Q: Which surface of the target, a cupin from Turicibacter, does this nanobody cover?

A: Mostly a patch of β-strands, where small polar residues lie alongside acidic side chains and a tyrosine. The nanobody meets it chiefly through CDR2 and CDR3.

Q: Here are the sequences, each numbered sequentially from its first residue, with no antibody numbering scheme.

Target: MSEQNQFYKLKSLNEAQRVIASNSKFRTVYFKFDVGRGLPKHSHNGYATIYVIKGEIGMSFSDGQSYELLTGDFLSFDARVEHDVLATLESEILVTISESLD

Starting nanobody: QVQLQESGGGLEQAGDSLRLSCAASGLTSRAYAIGWFRQAPGKEREFVAYIWWFSDSTYYTNSVKGRFTISRDNAKNTVYLQMNSLKPEDTAVYYCARSARGIASTNADGYLYWGQGTQVTVSS

A model of the two together, with the target as the first chain:
């Protein structure tokens, strides 16, 4: 199973969502959110990262931890803890999600 | 300078309501949360609730959920804690605190600035 290298100029994307990497180990998704949009409360049986290309993102976890991520901020987290993502400004982010641990 | 001043504490009967205020000054960024903590005699300071300054995002400790409501008035730079259905177990000194940039936590260590506290006493 050969996987081609994929090159993206993210600044050239005109999509609200694009899977930019997907393989047997992880998946990376580009999102563009208008203010007030985001990812509703969910969990994933794995680990994840979020990188804010630009904008402002609020994240809330069911254990009471919460983050306000600004342009250039990076968060690595246990996605098994239920969480949501909310754009508080127009935002672009990269989310990497590991494959399921089971 | 960040300064926080609590007010509104007092003596109440069980079942009554009370509203605490936290007047904040020196807040120049929206990437902060304001939290309420409380400390009963002989106990460690415990988390009650927080609210993010930039949004309505809130979180409550389980023992106050459904009874307490945290809110803010941006025009007055004030955060409120509405405490309904008070119980004797709510008796404590209540503190407001401002978080570090970009983080809101249920742990007091996540908060950099603290008010001096206001006493709430609930009799049975």
């Amino acid at each position: 199973m050969s996987e081609q290298n994929q090159f993206y100029k993210l600044k050239s994307l005109n999509e609200a969502q694009r899977v930019i990497a997907s393989n047997s180990k992880f998946r990376t998704v580009y999102f563009k959110f208008d203010v007030g949009r985001g990812l509703p409360k969910h969990s994933h049986n794995g680990y994840a990262t979020i990188y804010v290309i630009k904008g402002e993102i609020g994240m809330s976890f069911s254990d009471g931890q919460s983050y306000e991520l600004l342009t250039g901020d990076f968060l690595s987290f246990d996605a098994r803890v239920e969480h949501d993502v909310l754009a508080t400004l127009e935002s672009e982010i990269l989310v990497t999600i590991s494959e399921s641990l089971d | 300078q960040v300064q926080l001043q609590e007010s509104g504490g007092g003596l109440e009967q069980a079942g009554d309501s009370l509203r605490l205020s936290c007047a904040a000054s020196g807040l120049t960024s929206r990437a902060y949360a304001i939290g309420w903590f409380r400390q009963a005699p002989g106990k460690e300071r415990e988390f009650v609730a927080y609210i993010w300054w930039f949004s309505d995002s809130t979180y409550y400790t389980n023992s106050v959920k459904g009874r307490f409501t945290i809110s803010r008035d941006n025009a007055k730079n004030t955060v409120y804690l509405q405490m309904n259905s008070l119980k004797p177990e709510d008796t404590a000194v209540y503190y407001c605190a401002r978080s570090a940039r970009g983080i809101a936590s249920t742990n007091a260590d996540g908060y950099l600035y603290w008010g001096q506290g206001t006493q709430v006493t609930v009799s049975s």

How do they fit together?

A: Every structure and every change in binding described here is computed, not measured. The nanobody's CDR3 runs along the target's strand from G64 to E68, making backbone hydrogen bonds with it. CDR2 lies against the same strand and also reaches the target's S60. The nanobody's R30 and R101 form salt bridges with the target's E56 and D73, respectively.

Q: What does G102K do in the nanobody's CDR3?

A: Predicted affinity falls. G102 makes a backbone-to-backbone hydrogen bond with the target's E68, whereas the lysine mutant has no reliable pose. A positive charge might seem suited to this acidic area, but the loop may need glycine's small size or backbone freedom to lie against the strand.

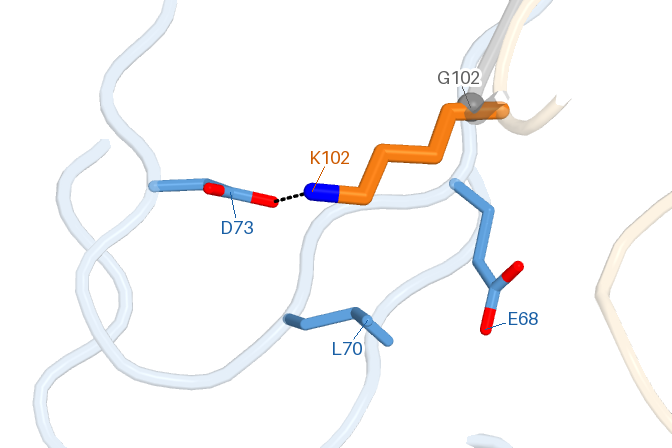
G102K, with the old side chain in gray, the new one in orange, and the target's E68, L70 and D73 in blue. Only one of the repeated predictions is pictured each time, with dashes for its possible hydrogen bonds; the text counts only contacts that most of the models share.

Q: And F54L, in CDR2?

A: Computed binding stays about level. F54 has no lasting contact with the target, and leucine only grazes the target's E56, so little is gained or lost. The starting design remains the best design so far.

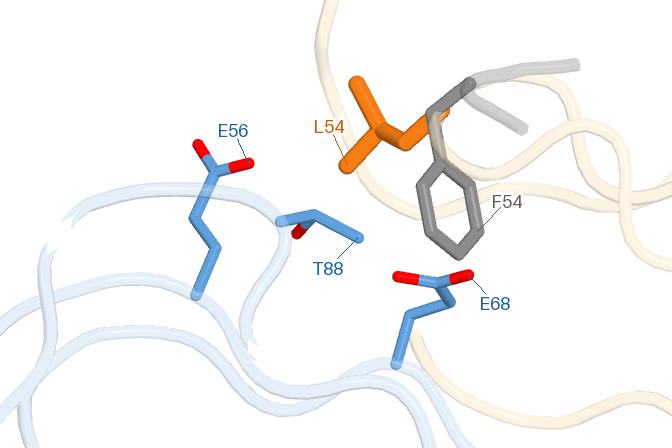
F54L beside the target's E56, E68 and T88.

Q: How does Y59M fare?

A: Computed binding goes down. Y59, in CDR2, rests on the target's G64, and with methionine the complex is no longer modelled with confidence. Glycine leaves the backbone exposed, and a flat ring probably covers it better than a flexible chain does.

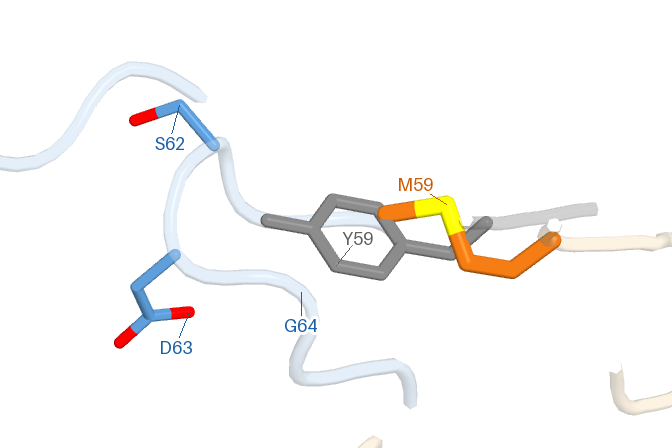
Y59M with the target's S62, D63 and G64.

Q: What about Y50F, also in CDR2?

A: Predicted affinity falls here too. Y50 hydrogen-bonds to the backbone of the target's G64 and packs against S66. Phenylalanine keeps the ring but lacks the hydroxyl, and its pose is uncertain, suggesting that the hydrogen bond helps hold the starting design in place.

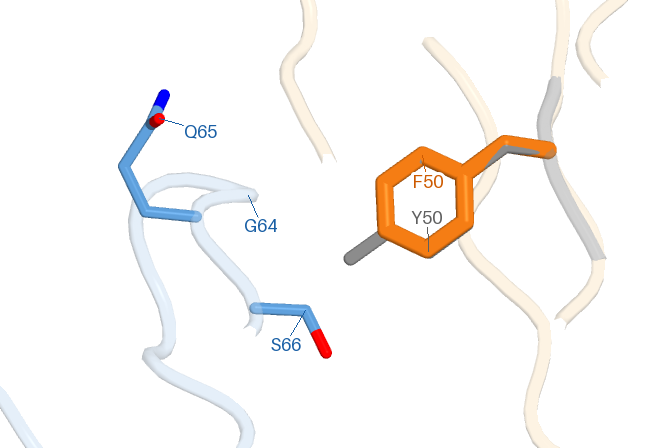
Y50F laid onto the earlier design's pose, with the target's G64, Q65 and S66.

Q: What happens with S105A in CDR3?

A: The mutation brings computed binding down. S105 hydrogen-bonds to the target's Q65, which an alanine side chain cannot do. That loss is a plausible cause, though the mutant gives no dependable structure to check it against.

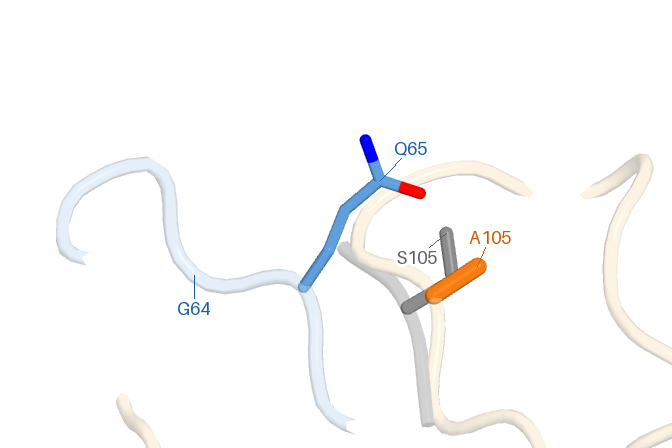
S105A near the target's G64 and Q65.

Q: And exchanging aromatics in CDR2, with W52Y?

A: Predicted affinity drops. W52 lies across the target's S66, Y67 and E68 and hydrogen-bonds to S66. The tyrosine mutant cannot be placed confidently. Its smaller ring and differently positioned donor probably cannot supply both the coverage and the bond.

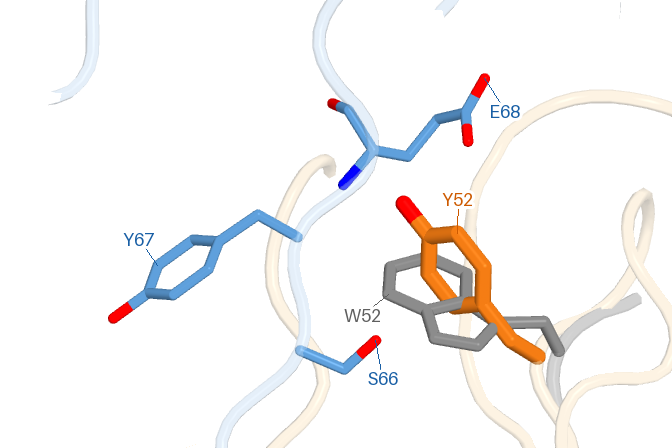
W52Y laid onto the earlier design's pose, with the target's S66, Y67 and E68.

Q: What does Y59I give?

A: A fall in predicted affinity. Tyrosine's contact with the target's G64 again gives way to an uncertain pose. Since branched isoleucine and flexible methionine both do worse, hydrophobicity alone seems insufficient here.

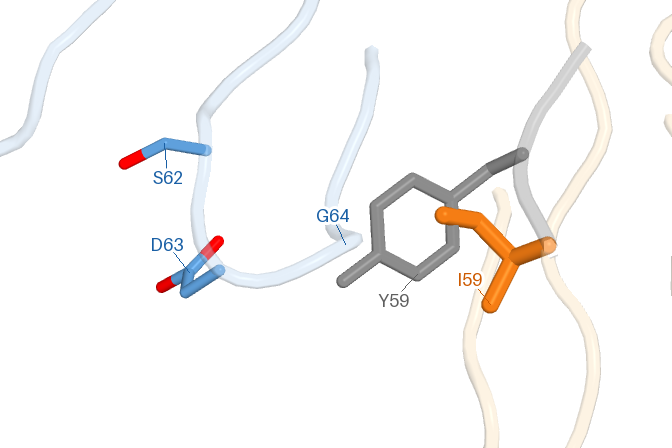
Y59I with the target's S62, D63 and G64.

Q: How about Y50I?

A: Computed binding goes down, and no convincing pose emerges. Isoleucine has neither the hydroxyl that bonds to the target's G64 nor the ring that sits against S66, so it likely replaces neither contact.

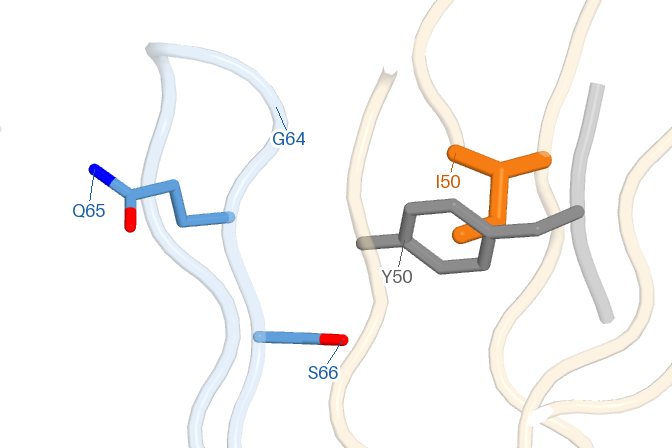
Y50I beside the target's G64, Q65 and S66.

Q: And a polar residue there, Y50N?

A: Predicted affinity falls, again without a trustworthy pose. Asparagine can form hydrogen bonds, but it is much shorter than tyrosine and may not reach the target's G64 backbone in this setting. The starting design is still the best design so far.

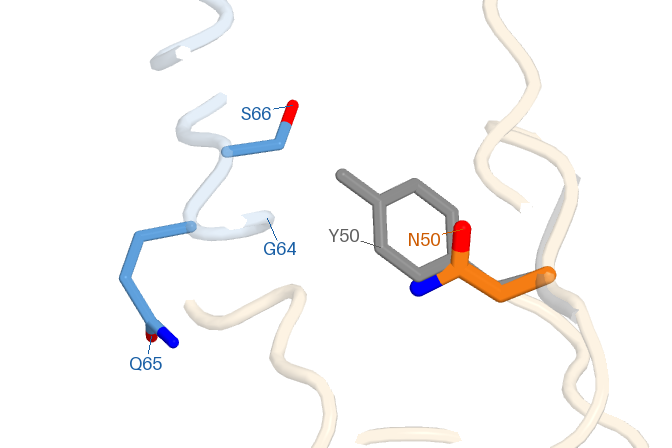
Y50N laid onto the earlier design's pose, with the target's G64, Q65 and S66.

Q: What does S57F do in CDR2?

A: Predicted affinity rises, making this the best design so far. Serine's hydrogen bond to the target's S60 is replaced by a light touch from the ring. Elsewhere, the nanobody's Y50 gains a hydrogen bond to the target's S66, while S105 loses its bond to Q65, so that bond is not always needed. The larger side chain may settle the loop differently on the strands, though the contacts only partly explain the gain.

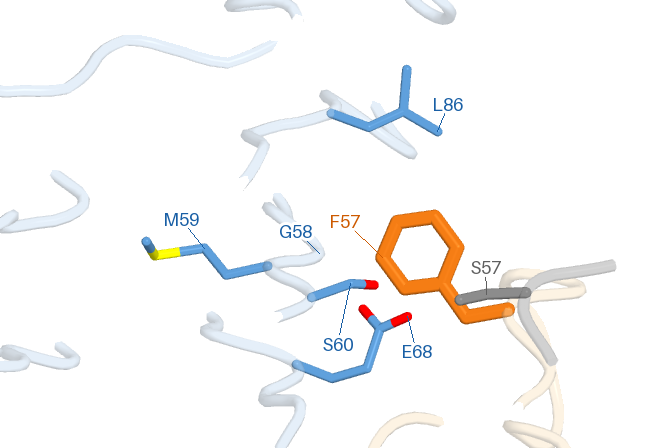
S57F with the target's G58, M59, S60, E68 and L86.

Q: With F57 carried forward, what comes of A104T in CDR3?

A: Computed binding goes down sharply. A104 pairs its backbone with that of the target's S66, and the threonine mutant has no reliable pose. Threonine generally suits strands, but its branched side chain may crowd a spot where the two backbones must come close.

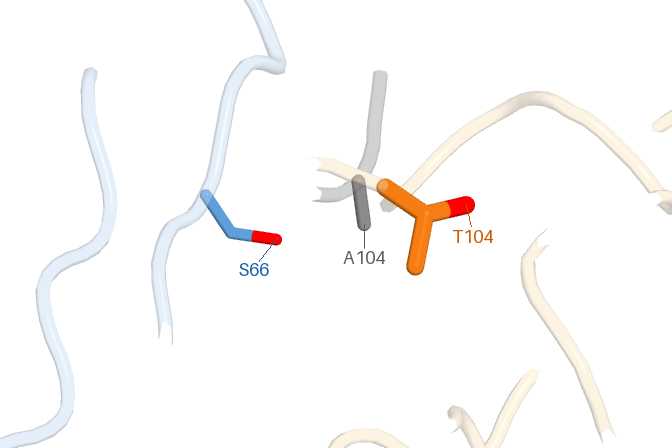
A104T next to the target's S66.

Q: And Y50T on that same design?

A: Predicted affinity falls steeply. Y50 here hydrogen-bonds to both the target's G64 backbone and S66, and with threonine the placement becomes doubtful. Its hydroxyl sits close to its own backbone, probably too far back to take over those bonds.

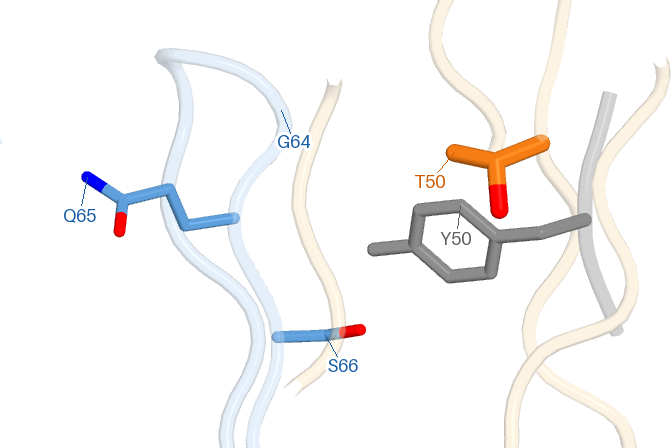
Y50T with the target's G64, Q65 and S66.

Q: What about F54I?

A: Computed binding goes up, and the S57F/F54I mutant becomes the best design so far. Neither phenylalanine nor isoleucine holds a steady contact with the target, so contacts do not explain the result. An effect on the shape of CDR2 is possible.

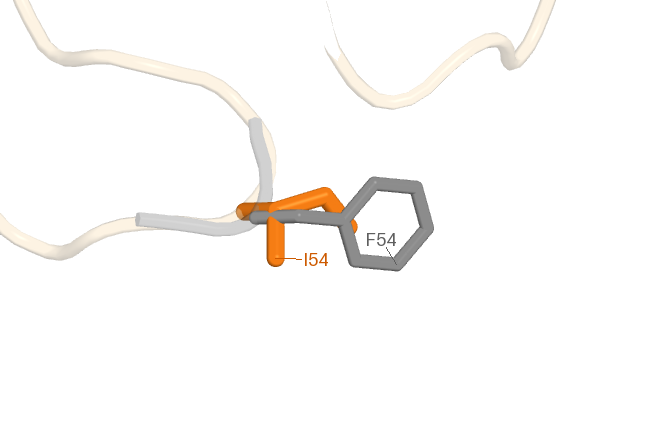
F54I, with no target residue near enough to be drawn.

Q: What does Y50N do when added to S57F/F54I?

A: This time predicted affinity rises, and the mutation is kept. Tyrosine's hydrogen bonds to the target's G64 and S66 disappear, and asparagine only brushes S66. However, the nanobody's I54 now packs against the target's T88, while F57 leaves S66 and gains G58 and M59.

The shorter residue seems to let CDR2 shift toward the neighbouring strand, where these hydrophobic side chains can make up for the lost bonds. The same mutation lowers computed binding in the starting design, so its surroundings matter. Whether it needs F57, I54 or both is unresolved, and the earlier threonine mutant lacks I54, so it is not a direct comparison.

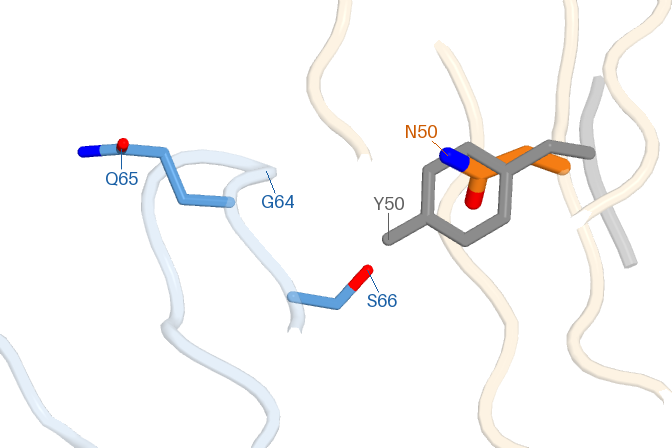
Y50N beside the target's G64, Q65 and S66.

Q: Building on that, how does I103Q fare in CDR3?

A: Computed binding goes up, giving a new best design so far. Isoleucine and glutamine both lie against the target's Y67, so the contacts offer no clear reason. Glutamine may keep that packing while presenting a more favorable polar end to water.

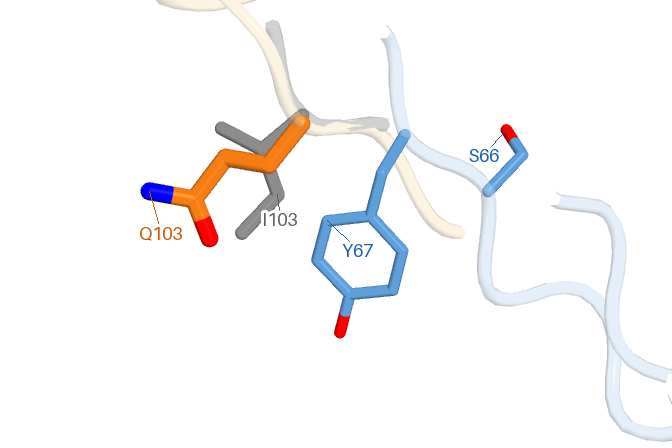
I103Q with the target's S66 and Y67.

Q: And S105T?

A: Predicted affinity is essentially unchanged, and the mutation is not carried forward. S105 packs against the target's Q65, while threonine just skims G64, and the nanobody's T106 gains packing on G64. This looks like an even trade.

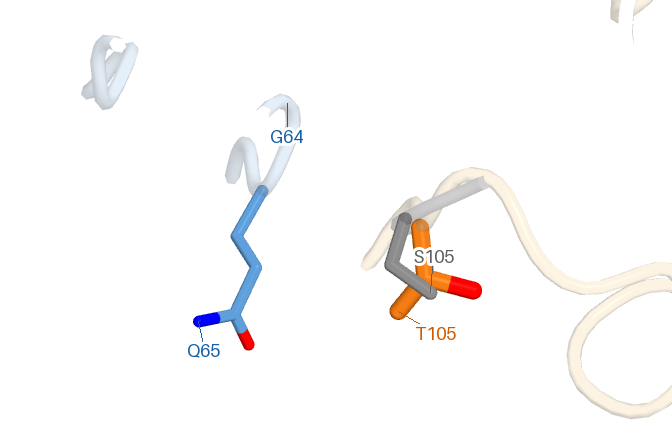
S105T near the target's G64 and Q65.

Q: Which design is best overall?

A: The one carrying Y50N/F54I/S57F/I103Q. Its predicted affinity is far above that of the start, and its interface is modelled with confidence.

Final nanobody: QVQLQESGGGLEQAGDSLRLSCAASGLTSRAYAIGWFRQAPGKEREFVANIWWISDFTYYTNSVKGRFTISRDNAKNTVYLQMNSLKPEDTAVYYCARSARGQASTNADGYLYWGQGTQVTVSS

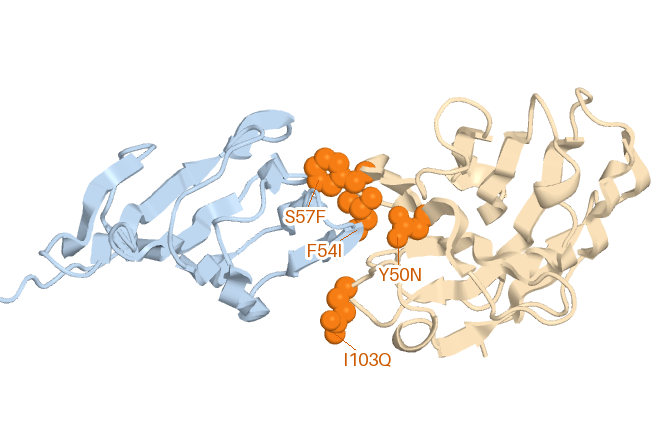
The whole final complex, with the target in pale blue, the nanobody in pale orange, and side chains that differ from the start as orange spheres.

Q: So what does this target want from a binder?

A: The predictions favor a CDR3 that lies close along the exposed strand, with small residues, G102 and A104, pairing their backbones with the target's E68 and S66. Between them, glutamine is preferred to isoleucine against the target's Y67. Serine and threonine do about equally well at binder position 105. The binder's R101, never varied, supplies a salt bridge to the target's D73.

In CDR2, they favor broad aromatic side chains: W52 across the target's S66 to E68, Y59 over D63 and G64, and F57 over G58 to S60, D84 and L86. The branched, hydrophobic I54 adds packing on the target's E68 and T88.

They disfavor lysine at binder position 102, threonine at 104, alanine at 105, tyrosine at 52 and aliphatic replacements at 59, each in the design where it is tried. Position 50 has to be chosen together with its neighbours: tyrosine's long-reaching hydroxyl suits the starting loop, while the shorter asparagine is favored with F57 and I54 in place.